User: How can a small helical binder hold on to a surface that mixes greasy side chains with charges and exposed backbone? The target is the competence protein TfoX from Pseudomonadota, possibly a single domain of it, and the binder has 80 residues.

Target: MDNEAIEEMFEAVSPISIRKMFGGKGIYRDGVIFALELRDEILLKADAETAPLFSAAGARQWTYEGKKGKPVLMPYWSVPDAALDDPDEMAKWARLACEAGFRTAKT

Starting binder: DRLIRELFELFTLPYDNITDAAFNAAMREVRATGDRRMIDLLQQFYRTAQQYKRAPASEREALEARLESYQEQIREALYQ

Here is the predicted structure of the unmutated complex.
């Protein structure tokens, strides 16, 4: 997914910055990561407060699967399907991801 | 488990805010693997991040490319 498309997806939380990192792209607001782009999929940051909301919406939690070890659950979730073609839903999930990122950064 | 989480935590920090605490946490896990290549790569990542903090704007793009390259090489090592 190119950077212009990412910026359009996250317009509700603009401005964002995008940086290549560790096999994908990191997506930041105010110096805090809130999303990833991996293999054309967007993954949204979550924490203990918001992860149940992603799960209830049918999102998938990202599992890192390295060759040498067992899968590791990461604090990032797929964009719920309802948000992929509904800008108001996308704005809601983007704001939740930013909030989770900021809460995580404060600790 | 911890290795991947600590590396990811470190690599998602802004390059001008790669803290000693985050580096030490990730390096502890990398050293536990015994992988000398990953240890060396992570040390080079950290040294380059320190250089990035001090670098004039004209040098930052090249340093970012190097920081990205160290991350990619570490990621490849995790798949071996």
């Amino acid at each position: 997914m190119d950077n212009e498309a990412i910026e359009e997806m996250f317009e509700a939380v603009s401005p964002i910055s995008i940086r290549k990192m560790f096999g994908g792209k990191g997506i930041y607001r105010d110096g805090v990561i809130f999303a990833l782009e991996l293999r054309d999929e967007i993954l949204l940051k979550a924490d203990a407060e918001t992860a149940p909301l992603f799960s209830a919406a049918g999102a998938r939690q990202w599992t890192y699967e390295g060759k040498k070890g067992k899968p590791v659950l990461m604090p990032y979730w797929s964009v719920p399907d309802a948000a992929l073609d509904d800008p108001d839903e996308m704005a809601k999930w983007a704001r939740l991801a930013c909030e989770a990122g900021f809460r995580t950064a404060k600790t | 488990d911890r290795l991947i989480r600590e590396l990811f935590e470190l690599f998602t920090l802004p390059y001008d805010n790669i803290t000693d605490a985050a580096f030490n946490a990730a390096m502890r896990e990398v050293r536990a693997t015994g992988d000398r290549r990953m240890i060396d790569l992570l040390q080079q990542f950290y040294r380059t991040a320190q250089q990035y903090k001090r670098a004039p704007a004209s040098e930052r793009e090249a340093l970012e490319a190097r920081l990205e390259s160290y991350q990619e090489q570490i990621r490849e090592a995790l798949y071996q």

Reply: It has to cover the nonpolar groups without leaving polar ones short of partners. Here its first and fourth helices and a loop face the target's strands and loops, which offer hydrophobic Met21, Phe22, Trp62 and Met74 alongside basic Arg19 and Lys45. All structures and binding outcomes here are computed, not measured. Each variant is compared with the parent, the best design so far.

User: Binder Phe8 nestles among target Met21, Phe22, Leu36, Trp62, Met74 and Tyr76. Binder Phe11 touches target Phe22 and makes a backbone hydrogen bond to Arg19. What do F8W and F11L do?

Reply: Predicted binding is greatly reduced. Trp8 hydrogen-bonds to target Tyr76 but loses Met21, and the bonds from binder positions 11, 15 and 71 disappear. The larger ring may unseat the helix, though Leu11 could be responsible.

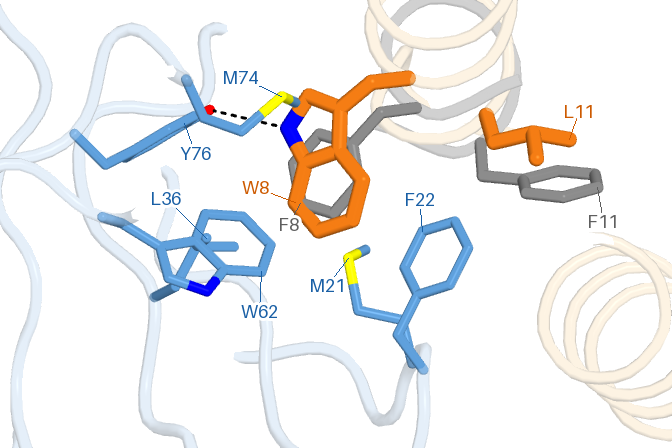
F8W and F11L near target Met21, Phe22 and Tyr76, with old side chains gray, new ones orange and target residues blue. Dashes in these pictures mark polar contacts in a single prediction; the description keeps to bonds found in a majority of the models.

User: What about I74N with R75F? Binder Ile74 grazes target Phe22, while Arg75 lies against Phe22 and Gly23.

Reply: This variant underperforms badly in silico. Asn74 makes no lasting contact, Phe75 meets target Phe22 and Tyr64, and binder Tyr15 and Gln71 lose their hydrogen bonds. The fourth helix may have shifted.

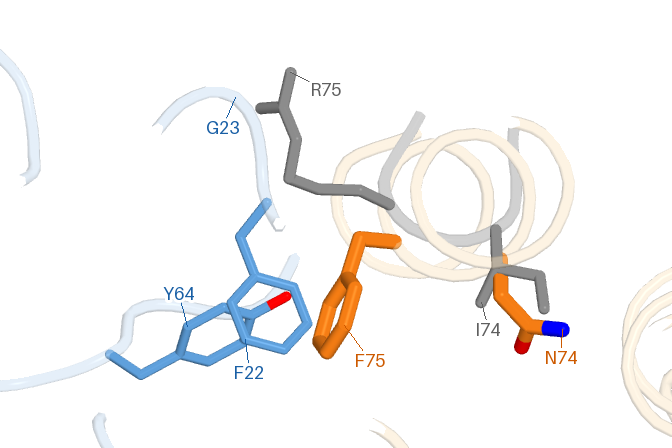
R75F and I74N with target Phe22, Gly23 and Tyr64.

User: Binder Asp1 brushes target Val72, and Tyr79 rests on target Gly66. How do D1S and Y79E fare?

Reply: Predicted binding is improved, and this becomes the parent. Ser1 remains peripheral, while Glu79 lies against target Tyr64 and hydrogen-bonds to it. A carboxylate suits a tyrosine hydroxyl, which may explain the gain, although neither substitution appears alone.

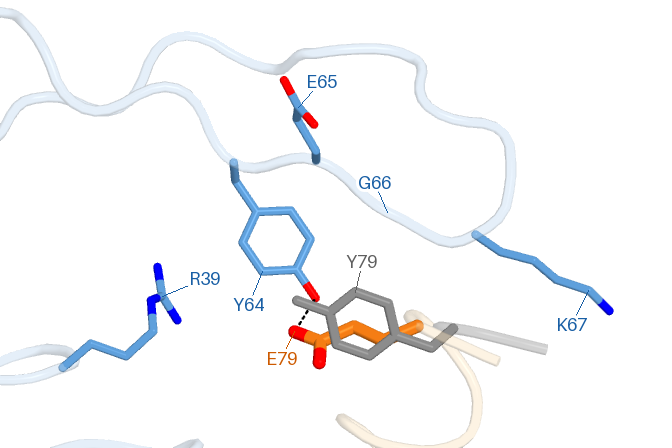
Y79E beside target Tyr64, Gly66 and Lys67.

User: And S1I with R5V? Binder Ser1 skims target Val72, and Arg5 leans on it.

Reply: The pair underperforms in silico. Ile1 finds no steady partner, and Val5 only grazes target Val72 and Met74. Valine probably lacks arginine's reach.

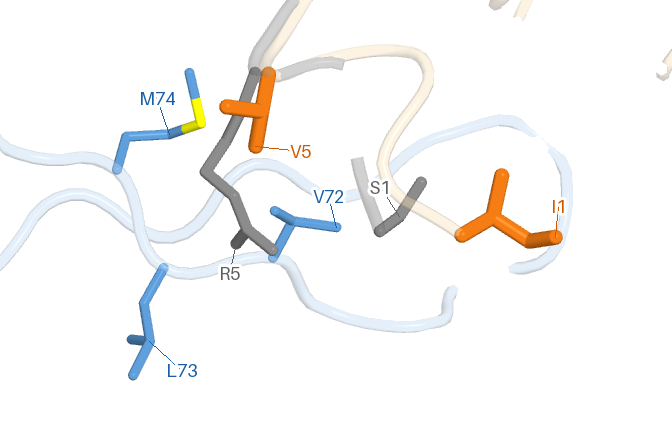
R5V and S1I near target Val72, Leu73 and Met74.

User: The backbone of binder Leu13 bonds to target Arg19, and Glu68 just reaches target Lys20. What follows from L13F and E68Q?

Reply: Predicted binding is sharply reduced. Gln68 stays marginal, but binder Phe13 and Tyr15 both lose their bonds to Arg19, suggesting a displaced loop.

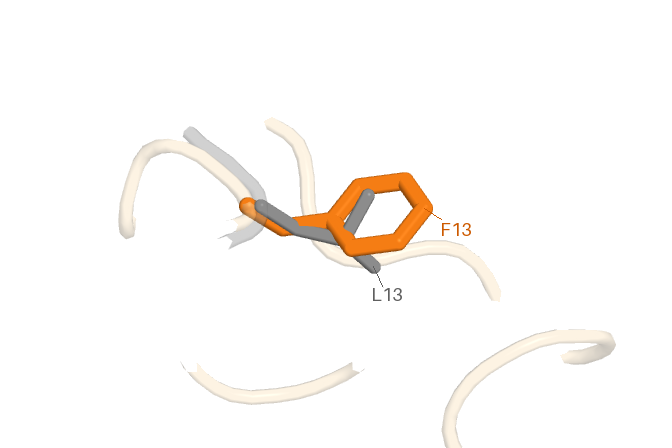
L13F, with no target residue close enough to be drawn.

User: Binder Pro14 sits against target Gly31, and Gln80 brushes target Lys67. What about P14A and Q80H?

Reply: They underperform by a wide margin in silico. Ala14 meets target Arg19 instead, and His80 remains peripheral. Binder Ile4, Phe8 and Phe11 each lose a contact, so the first helix may have moved.

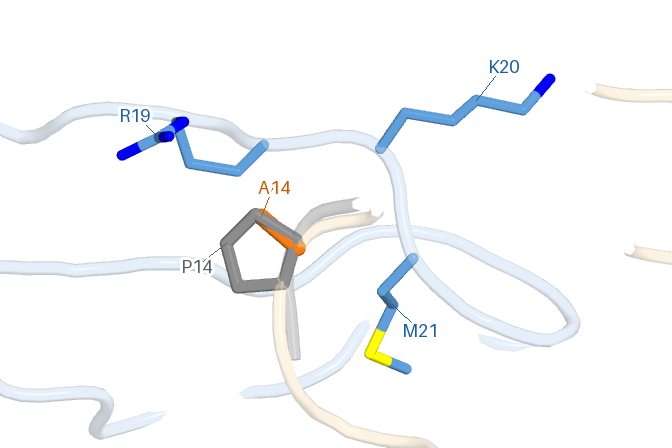
P14A near target Arg19, Lys20 and Met21, with the old binder laid onto the new pose.

User: Suppose R5M and L13P come together, where binder Arg5 touches target Val72 and Leu13 bonds to target Arg19?

Reply: Predicted binding is much reduced, and no reliable pose emerges. Proline lacks an amide hydrogen and restricts the backbone, so it might distort the loop, but this is conjecture.

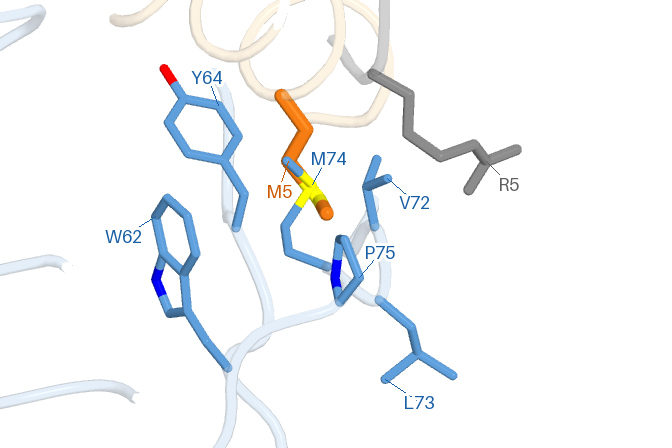
R5M near target Val72, Leu73 and Met74, with the variant laid onto the earlier design's pose.

User: What of F8M with A65K? Binder Phe8 fills the hydrophobic pocket, while Ala65 has no regular target contact.

Reply: Predicted binding is essentially unchanged, so the parent stays. Met8 keeps target Met21, Phe22, Trp62 and Met74 but misses Leu36 and Tyr76, and Lys65 stays clear. A flexible nonpolar chain seems an adequate replacement for the ring.

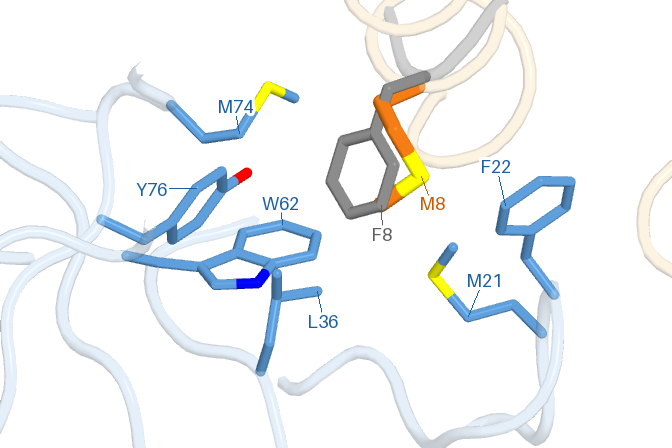
F8M among target Met21, Phe22, Trp62 and Met74.

User: Binder Gln71 hydrogen-bonds to the backbone of target Phe22, and Leu13 to target Arg19. How do L13I and Q71R do?

Reply: In silico, they underperform severely. Arg71 bonds to the backbone of target Lys20 but brings its positive charge close to Arg19, and binder Ile13 and Tyr15 lose their bonds there. Repulsion or a disturbed loop could explain it.

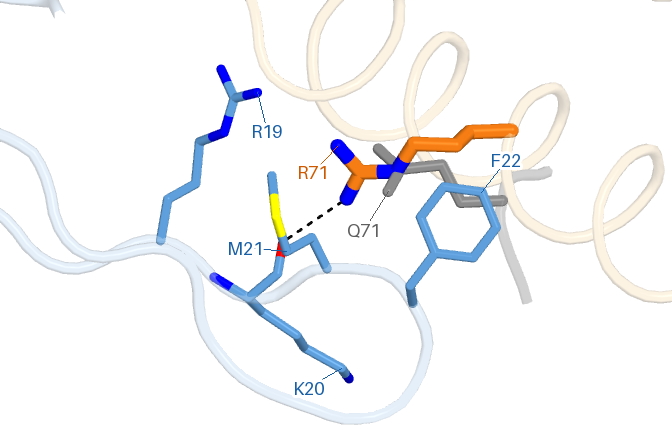
Q71R beside target Arg19, Lys20, Met21 and Phe22.

User: In the parent, binder Leu78 shares a backbone hydrogen bond with target Lys67, and Ser1 skims target Val72. What about S1Y and L78Q?

Reply: Predicted binding is reduced. Tyr1 has no stable contact, and Gln78 only brushes target Phe22. Binder Ile4 leaves target Tyr64, Val72 and Met74, a loss that new contacts from binder Arg2 and Leu3 apparently cannot offset.

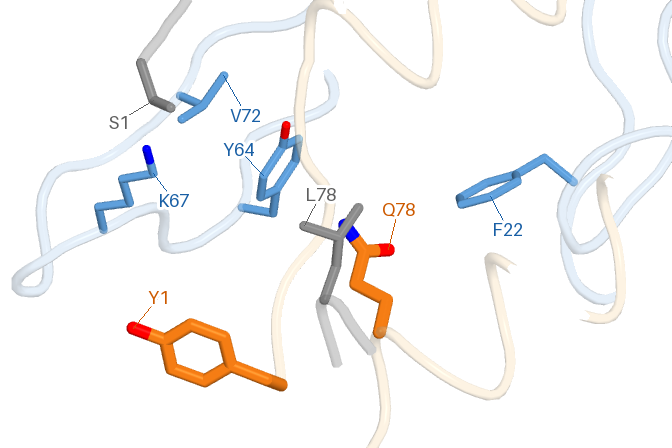
L78Q and S1Y with target Phe22, Tyr64, Lys67 and Val72.

User: Binder Gln71 and Glu72 bond to the backbone of target Phe22 and Gly23, respectively. What happens with Q71V and E72Q?

Reply: The variant underperforms heavily in silico. Val71 touches Phe22, but its side chain cannot hydrogen-bond, and Gln72 disengages. The target's backbone is probably left short of partners.

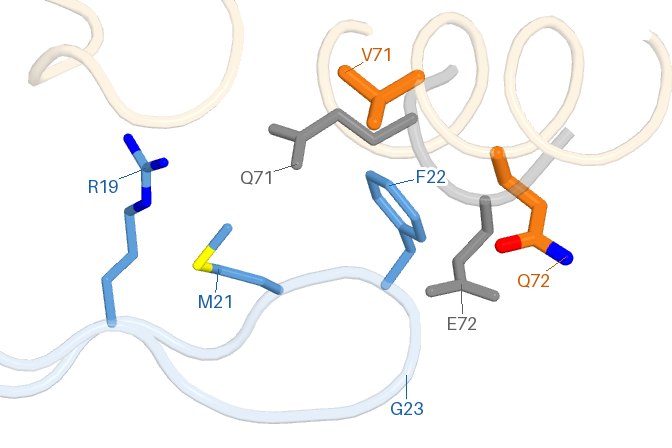
Q71V and E72Q near target Met21, Phe22 and Gly23.

User: And E72D with L78V, at the binder positions bonded to target Gly23 and Lys67?

Reply: Predicted binding is about the same, and the parent is kept. Both shorter residues merely graze those partners, so neither bond looks essential. That points toward Q71V in the previous variant, without isolating it.

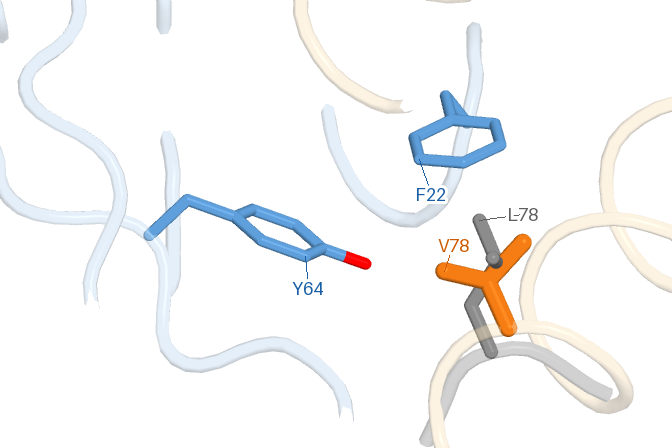
L78V near target Phe22 and Tyr64.

User: Binder Thr12 touches target Met21 and Ile33 and makes a backbone bond to Tyr28. Binder Phe11 contacts target Phe22 and Arg19. What do F11Y and T12I give?

Reply: Predicted binding is strongly reduced, with no trustworthy pose. An added hydroxyl at 11 or a lost one at 12 might matter, but no contacts are available to explain it.

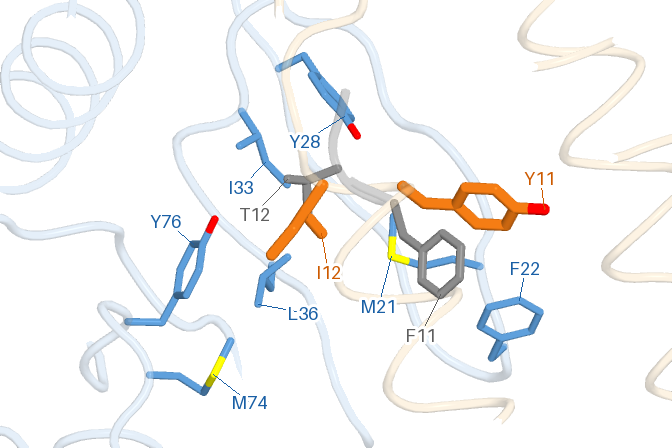
T12I and F11Y with target Met21, Phe22, Tyr28 and Ile33.

User: What about E68D and L78A, where binder Glu68 skims target Lys20 and Leu78 bonds to target Lys67?

Reply: Together they underperform in silico. Asp68 settles against Lys20, but Ala78 loses contact, and binder Ile4 leaves target Val72 and Met74. Given the valine and glutamine variants, position 78 may need some nonpolar bulk.

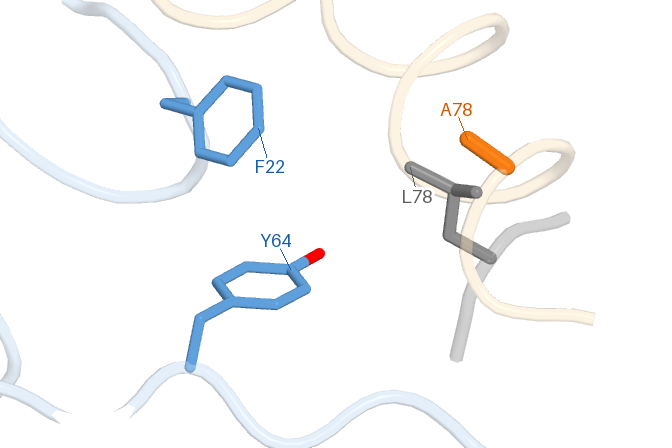
L78A near target Phe22 and Tyr64.

User: Binder Ile4 lies against target Tyr64, Val72 and Met74, and Thr12 against target Met21 and Ile33. How do I4W and T12L fare?

Reply: Predicted binding is reduced by a large margin. Trp4 reaches target Phe22 and Trp62 and bonds to Tyr64, while binder Glu79 loses its own bond to Tyr64. Leu12 keeps threonine's contacts and adds a backbone bond to target Arg19. These contacts do not readily explain the drop.

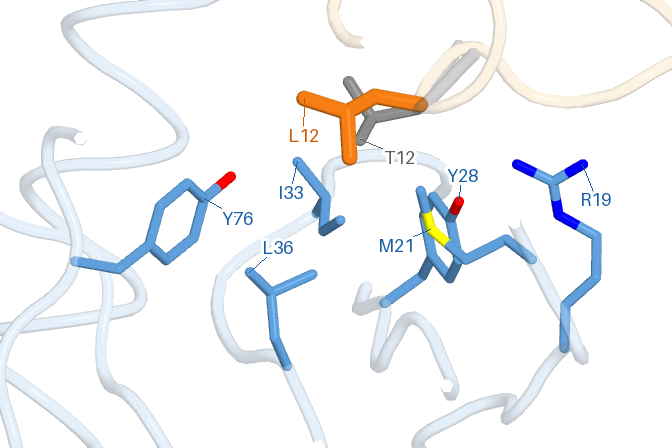
T12L among target Arg19, Met21, Tyr28 and Ile33.

User: What if L13E and P14D replace the binder residues that meet target Arg19 and Gly31?

Reply: Predicted binding is effectively unchanged, leaving the parent in place. Glu13 preserves the backbone bond to Arg19, and Asp14 brushes Arg19 and Gly31. Neither leucine nor proline is indispensable, perhaps because acidic residues suit the nearby positive charge.

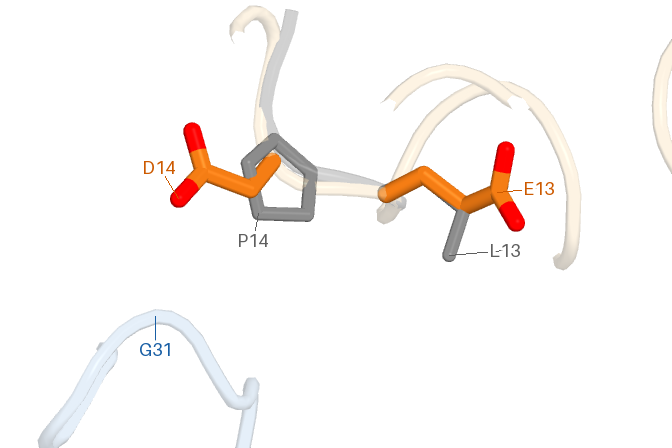
L13E and P14D near target Gly31.

User: And P14M with Q71N? Binder Pro14 touches target Gly31, and Gln71 bonds to the backbone of target Phe22.

Reply: This combination underperforms drastically in silico and yields no dependable pose. Asparagine may be too short to make glutamine's bond, though Met14 could also upset the loop.

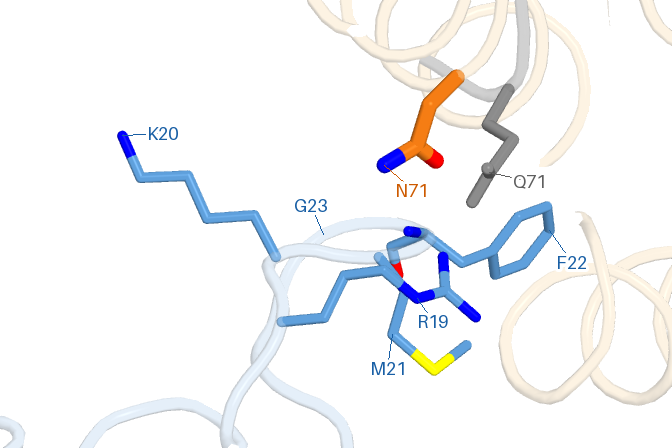
Q71N near target Met21, Phe22 and Gly23, with the variant laid onto the earlier design's pose.

User: Binder Thr12 contacts target Met21, Ile33 and Tyr28, while Asn17 has no steady partner. What about T12E and N17Q?

Reply: The variant outperforms the parent in silico and replaces it. Glu12 keeps those contacts, adding a salt bridge with target Lys45 and a hydrogen bond to Tyr76. Gln17 only grazes target Gly31. Glutamate is the likelier contributor, since it reaches polar partners that isoleucine and leucine side chains cannot satisfy.

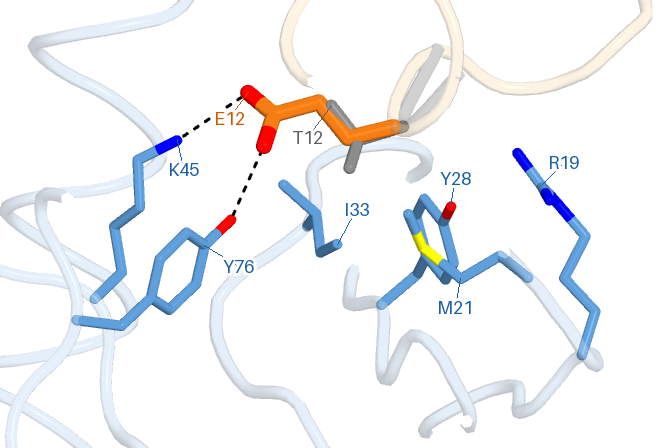
T12E with target Met21, Tyr28, Ile33, Lys45 and Tyr76.

User: Which design is best overall?

Reply: The one carrying D1S, T12E, N17Q and Y79E. Its predicted binding is greatly improved over the start, and its modelled interface is confident.

Final binder: SRLIRELFELFELPYDQITDAAFNAAMREVRATGDRRMIDLLQQFYRTAQQYKRAPASEREALEARLESYQEQIREALEQ

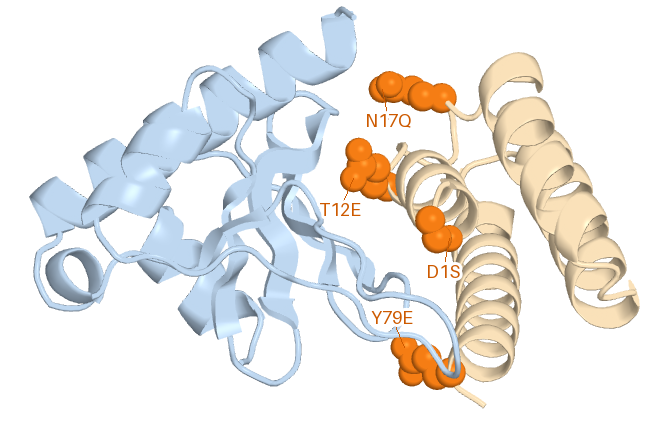
The final complex, with the target pale blue, the binder pale orange and side chains that differ from the start as orange spheres.

User: So what does this target want from a binder?

Reply: The predictions favor a hydrophobic center with well-placed polar partners around it. Binder Phe8, or methionine, fills the pocket by target Met21, Phe22, Trp62 and Met74, supported by Ile4, Phe11, long-chained Arg5 and Arg75, and leucine or valine at 78. Binder Glu12 pairs with target Lys45 and Tyr76, Glu79 with Tyr64, and Gln71 with the backbone of Phe22. The backbone at binder positions 11 and 13, together with Tyr15, holds target Arg19.

They disfavor tryptophan at 4 or 8, purely hydrophobic residues at 12, loop changes that loosen the hold on Arg19, and replacing Gln71, including with a positive charge beside Arg19. Because the substitutions come in pairs, each of these preferences remains an inference.